# Pairing a minibinder with a DUF1918 strand

A phenylalanine on an accessible β-strand was the landmark of this site, offering an aromatic ring to pack against and a backbone to pair with. The target was a DUF1918 domain-containing protein from Nocardiaceae, possibly a single domain of it, and the binder was an 82-residue miniprotein. All structures and binding outcomes here came from prediction, and none was measured experimentally.

Target sequence: MHAEPGDWLVVKGTIVDTPDDVGQIVEVRQADGGTPYRVRWLRNDHEALLFPGPDAHVVTAADKLKADSHEQSRIAELQQAIARQPQARRA

Starting binder: GRIIRARLRSVLTKKFLTFTFYFDGEEYEVEFPLPENYSEEIYEEYKDIAIRYFPIEKGLENYIVYELRQNENDFEIILERQ

Predicted complex (target, then binder):
Amino acid sequence: MHAEPGDWLVVKGTIVDTPDDVGQIVEVRQADGGTPYRVRWLRNDHEALLFPGPDAHVVTAADKLKADSHEQSRIAELQQAIARQPQARRA
Amino acid sequence: GRIIRARLRSVLTKKFLTFTFYFDGEEYEVEFPLPENYSEEIYEEYKDIAIRYFPIEKGLENYIVYELRQNENDFEIILERQ
């Protein structure tokens, strides 16, 4: 596993109805980008030193930004579709 | 001084095993995602790793873990400066 500060860590939920945890990697101790990572979790804004397991993967800062931009565009399209729903004769 | 005392607790959730060190009025956490085949052997391995990293993360590199005392719900870690 390789990461740089600013990259993101995603820990997959392993049980039904358990959401993924997403955190930003704020510090990488190893010069080769190896574990462990200091991670700030989005859910609670708490930092921990994490030793990631096989259910975790790194998303680069660039890829995260791209994915967030696509999701924002998708949400905006849905909001526009809802706003264009016909209303009875009122404008 | 020459002797440092910290307290260590662990919490197991559905996703993580978290080791929390209490030292100098502050908390420091080390976390491991749980494998599907979690066991006492894996717990001990993760605990050993967390204990090794605690002094490094606190700038106590000149301290060595001298003793680990198990209490009912936690551990007392005693470090001695070399």
């Amino acid at each position: 596993m390789h990461a740089e500060p600013g990259d993101w860590l995603v820990v997959k939920g392993t049980i039904v109805d358990t959401p993924d945890d997403v955190g930003q990697i704020v510090e990488v101790r190893q010069a080769d980008g190896g574990t462990p990572y200091r991670v700030r979790w989005l859910r609670n804004d708490h930092e921990a030193l994490l030793f990631p397991g096989p259910d975790a993967h790194v998303v680069t800062a660039a890829d995260k930004l791209k994915a967030d931009s696509h999701e924002q565009s998708r949400i905006a399209e849905l909001q526009q579709a809802i706003a264009r729903q016909p209303q009875a004769r009122r404008a | 001084g020459r002797i440092i005392r910290a307290r260590l607790r662990s919490v197991l959730t559905k996703k993580f095993l978290t080791f929390t060190f209490y030292f100098d009025g502050e908390e420091y956490e080390v976390e491991f995602p749980l494998p599907e085949n979690y066991s006492e052997e894996i717990y001990e391995e993760y605990k050993d790793i967390a204990i090794r990293y605690f002094p490094i993360e606190k700038g106590l590199e000149n301290y060595i873990v001298y003793e680990l005392r198990q209490n009912e719900n936690d551990f007392e870690i005693i470090l001695e400066r070399q």

That phenylalanine was target F51. The binder's third strand paired with the backbone of target L49 and F51, while binder V30, F32, I49 and Y53 gathered around the ring. On one flank, binder K15 reached target D21; on the other, the binder's first helix faced target R29 and R38. Every substitution below was in the binder, and each variant was compared with the baseline, the best design up to that point.

## K15->L and Y28->W

With K15->L and Y28->W, predicted binding was weaker, and no reliable pose emerged. Binder K15, in a loop, had formed a salt bridge with target D21 and a hydrogen bond to the backbone of P19; leucine's side chain can do neither. Tryptophan also added bulk where binder Y28 had rested on target L49. Either could have been responsible.

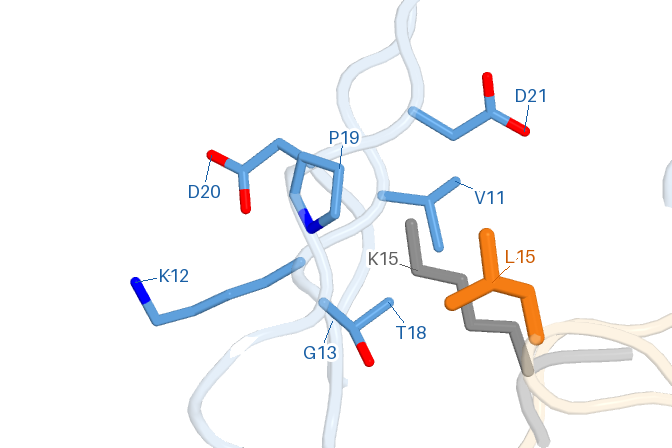
K15->L near target T18, P19 and D21, with the old side chain gray, the new one orange and target residues blue. Only one of the repeated predictions is pictured each time, with dashes for its possible hydrogen bonds; some don't hold up in repeat predictions, and the text doesn't count them.

## E31->L, F32->M and E57->A

The combination of E31->L, F32->M and E57->A was predicted to be tolerated, scoring about level with the baseline, which stayed. Binder L31 lost the hydrogen bond to target W41 but kept the strand pairing and packed against A48 and L50. Binder M32 still touched target F51. On the helix, A57 gave up salt bridges to target R29 and R38, but also removed a negative charge near target E27. Gains and losses may have cancelled.

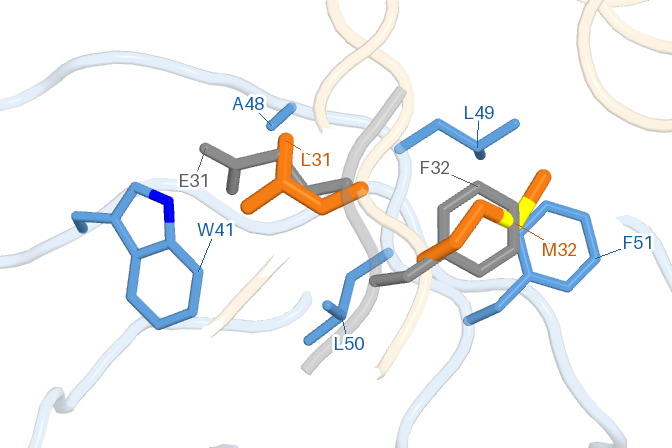
E31->L and F32->M beside target W41, A48, L50 and F51.

## K14->H, I49->G and E57->Q

K14->H, I49->G and E57->Q together scored below the baseline, with the binder's placement uncertain. Binder K14 had touched target I15, and glutamine at 57 could not form the arginine salt bridges. I49->G was a plausible culprit, since glycine removes the side chain that lay against target F51 and tends to destabilize helices.

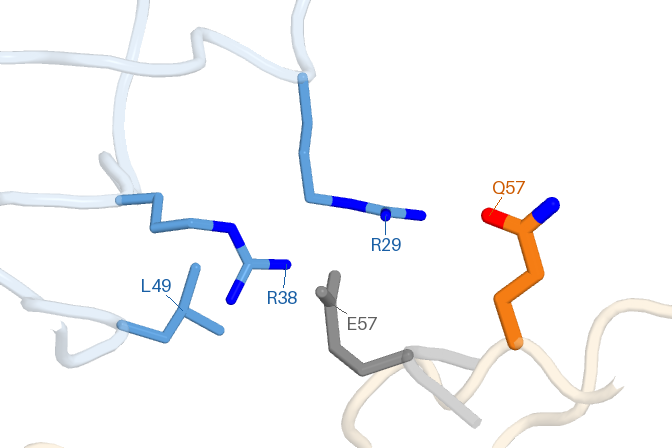
E57->Q, overlaid on the earlier pose, near target R29, R38 and L49.

## E29->L and Y53->E

Predicted binding was stronger with E29->L and Y53->E, and this variant became the baseline. Binder L29 kept its backbone bond to target L49 and its packing on A48, a small nonpolar neighbor that may suit leucine better. On the helix, binder E53 lost the tyrosine's contact with target P36, still packed on L49 and F51, and gained a salt bridge to R29. Their separate contributions were unresolved.

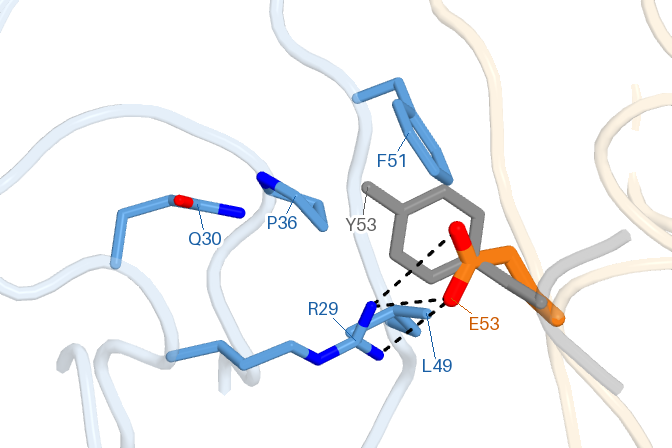
Y53->E among target R29, P36, L49 and F51.

## E31->K and E57->D

E31->K with E57->D was predicted to be severely damaging and yielded no dependable complex. Binder E31 had hydrogen-bonded to target W41, whose indole NH needs an acceptor, and lysine offers only a positively charged donor. Aspartate at 57 shortened the reach toward target R29 and R38.

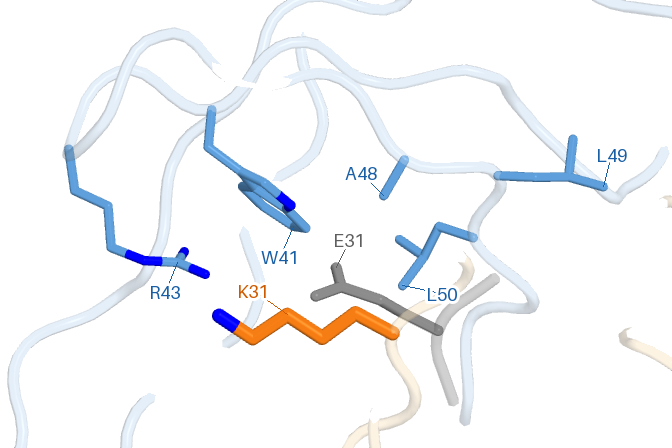
E31->K, overlaid on the earlier pose, near target W41, R43 and A48.

## L29->N and I56->D

After L29->N and I56->D, predicted binding was much weaker, and the pose was unresolved. Asparagine is polar and a poor strand former, perhaps ill suited to pairing with target L49 beside A48. Binder I56 had only grazed target R29, so any cost of aspartate there may have come through the binder's own helix.

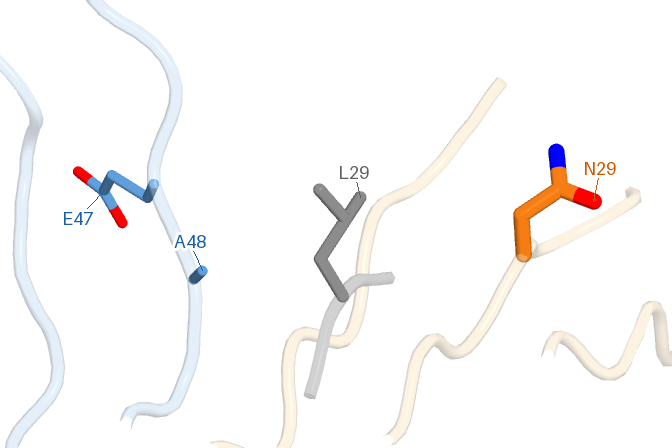
L29->N, overlaid on the earlier pose, beside target E47 and A48.

## F32->E, E53->D and E57->D

The variant carrying F32->E, E53->D and E57->D scored far below the baseline and could not be placed with confidence. Glutamate put a charge where binder F32 had met target F51, probably a costly exchange. Both helix acids were also shortened, which could have strained their links to the target arginines.

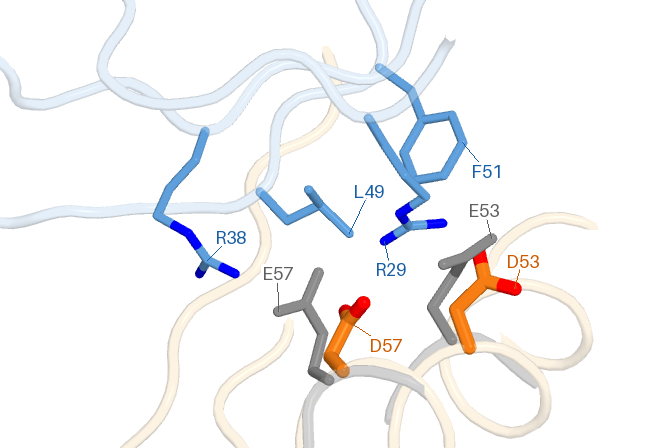
E53->D and E57->D, overlaid on the earlier pose, facing target R29, R38, L49 and F51.

## E31->F and E57->G

Predicted binding was sharply reduced by E31->F and E57->G, leaving no trustworthy pose. Phenylalanine could not accept the hydrogen bond from target W41, but neither could leucine in the earlier tolerated variant, which had also lacked the salt bridges at 57. Ring bulk or a glycine-weakened helix seemed likelier explanations, although the baseline had changed in between.

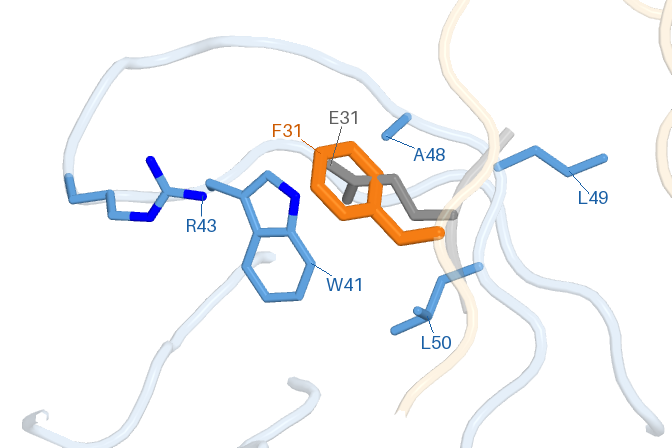
E31->F beside target W41, R43, A48 and L50.

## K15->I and V30->Y

K15->I and V30->Y gave weaker predicted binding. Binder I15 retained only packing on target T18, losing the D21 salt bridge and the hydrogen bonds to the V11 and P19 backbone. Binder Y30 touched target L49 as well as F51, but the pair still lost ground. As with leucine earlier, a nonpolar residue at 15 apparently left this polar patch unsatisfied.

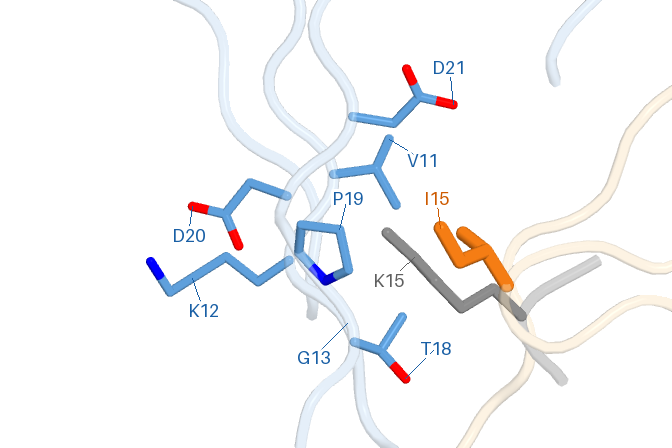
K15->I near target V11, T18, P19 and D21.

## L29->E and E57->D

Combining L29->E with E57->D was predicted to be damaging. The restored binder E29 made the same contacts with target A48 and L49 as leucine, so contacts did not explain any effect there, though nearby target E47 might disfavor an acid. Binder D57 kept the salt bridge to target R38 and lost that to R29.

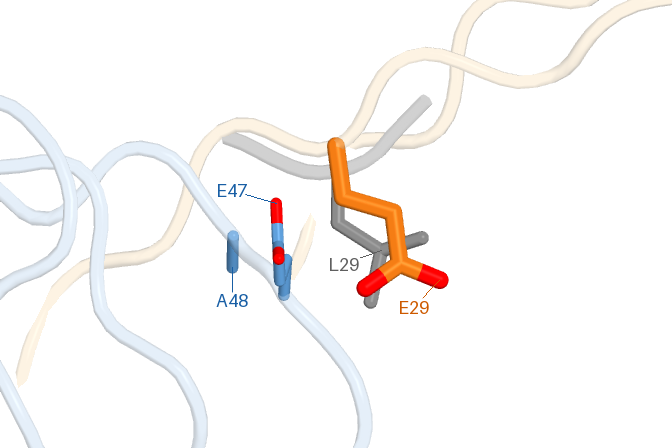
L29->E beside target E47 and A48.

## F32->A and E57->N

With F32->A and E57->N, predicted binding fell steeply and no convincing arrangement was found. Alanine removed most of the side chain that had covered target F51, and asparagine removed the charge facing R29 and R38. Because a variant with M32 and an uncharged 57 had been tolerated, lost bulk at 32 was the stronger suspect.

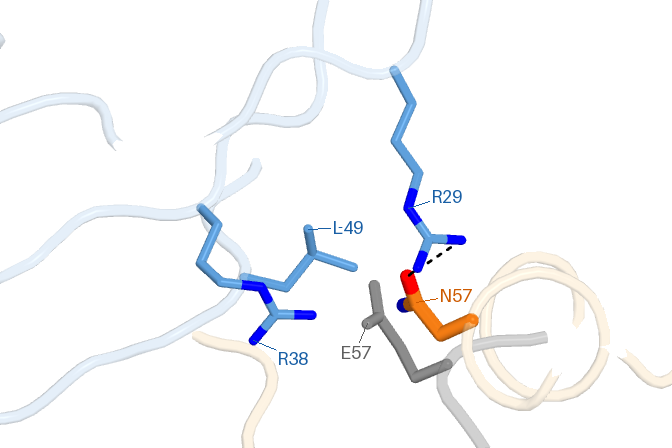
E57->N near target R29, R38 and L49.

## E53->R and E57->D

The pair E53->R and E57->D scored below the baseline. Binder R53 packed on target P36, L49 and F51, but replaced the salt bridge to R29 with a like charge, probably a repulsive one. Binder D57 bridged to target R29 and no longer to R38.

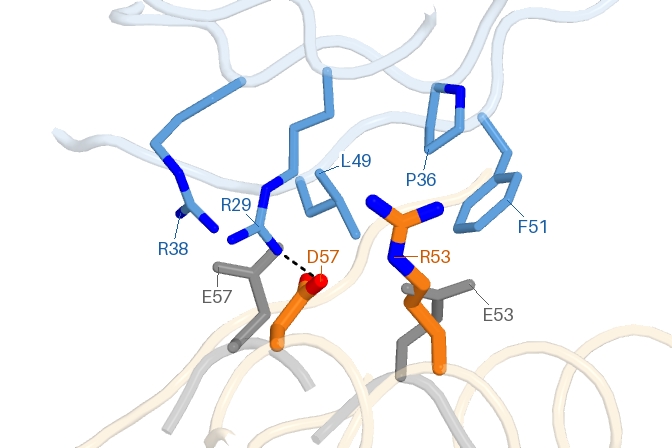
E53->R and E57->D facing target R29, P36, R38 and F51.

## K15->R and P33->R

K15->R and P33->R were predicted to be advantageous, and both were carried forward. Binder R15 kept the salt bridge to target D21 and hydrogen-bonded to the backbone of K12 and P19. Binder P33 had packed on target L50 and P52, but proline has no backbone NH. R33 extended the strand pairing with a backbone bond to target F51, lay along P52 and G53, and formed a salt bridge with D55. These additions plausibly explained the gain, though neither substitution was tested alone.

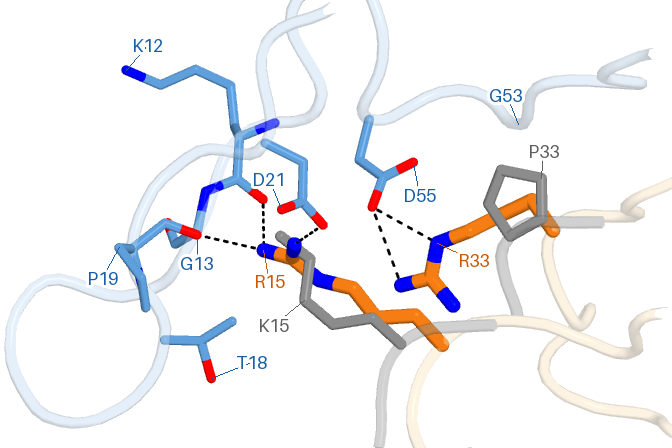
K15->R and P33->R with target K12, P19, D21, G53 and D55.

## E31->Q and E57->D

Predicted binding was essentially unchanged by E31->Q and E57->D, so the baseline stayed. Binder Q31 preserved the hydrogen bond to target W41 and the strand pairing, suggesting that a charge was unnecessary there. Binder D57 bridged only to target R38. This result also cautioned against blaming D57 alone for earlier losses.

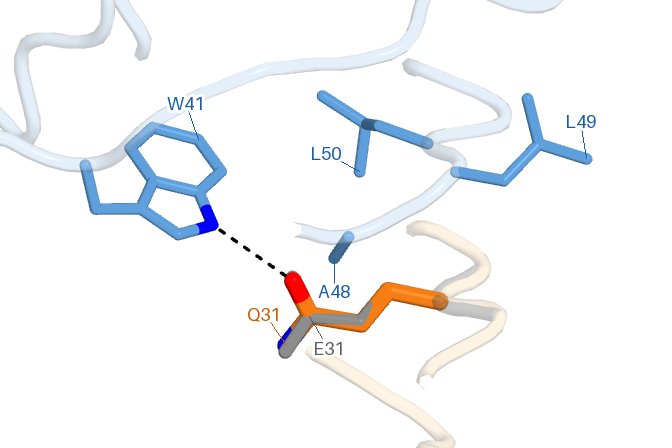
E31->Q beside target W41, A48, L49 and L50.

## L12->I, F23->L and E31->Q

L12->I, F23->L and E31->Q improved predicted binding, and all were kept. Binder positions 12 and 23, on the first and second strands, made no persistent target contact before or after, and Q31 reproduced the contacts of glutamate. Binder R15 gained packing on target D21, but the contacts hardly explained the improvement; an adjustment within the binder's fold was one possibility.

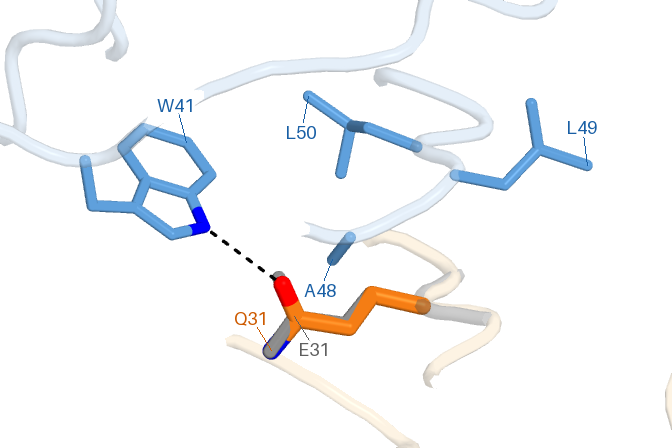
E31->Q with target W41, A48, L49 and L50.

## L29->Q, F32->Y and E53->Q

Under L29->Q, F32->Y and E53->Q, predicted binding was far weaker and the docking became uncertain. The substitutions placed a polar amide beside target A48, added a hydroxyl to the ring that had packed on F51, and removed the salt bridge from 53 to R29. Their costs could not be separated.

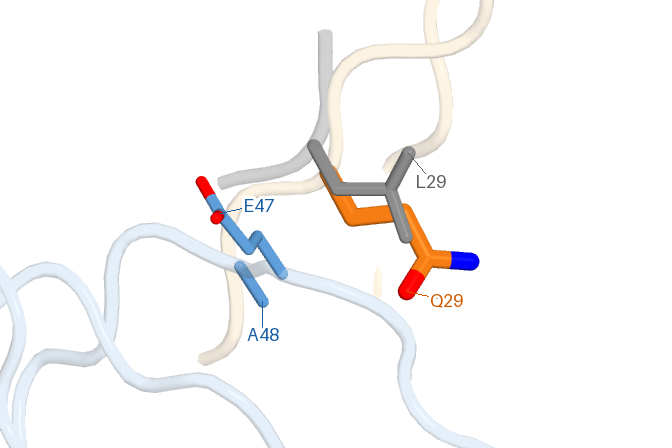
L29->Q, overlaid on the earlier pose, beside target E47 and A48.

## The resulting design

The best design carried L12->I, K15->R, F23->L, E29->L, E31->Q, P33->R and Y53->E. It scored far above the starting binder, with a confidently predicted interface.

Final binder: GRIIRARLRSVITKRFLTFTFYLDGEEYLVQFRLPENYSEEIYEEYKDIAIREFPIEKGLENYIVYELRQNENDFEIILERQ

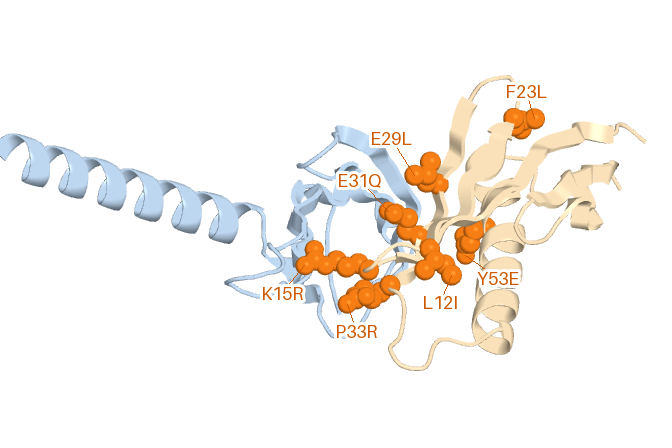
The final complex, with the target pale blue, the binder pale orange and side chains differing from the start as orange spheres.

## What this target wants

The predictions favored a binder strand paired with target L49 and F51, with a backbone NH available at binder 33 and nonpolar side chains at 30, 32 and 49 around the F51 ring. Position 32 appeared to need hydrophobic bulk, from phenylalanine or methionine. Leucine was favored at 29, beside target A48, and glutamine or glutamate at 31, facing W41, although leucine was tolerated there in one combination.

Around that core, the predictions favored complementary charges: arginine at binder 15 and 33 for target D21 and D55, and glutamate at 53 for target R29. Glutamate at 57 reached target R38 but seemed more negotiable.

They argued against nonpolar residues at 15, polar ones at 29, lysine or phenylalanine at 31, small or polar residues at 32, a positive charge at 53 and glycine in the helix. Since every variant combined substitutions, these preferences remained inferences.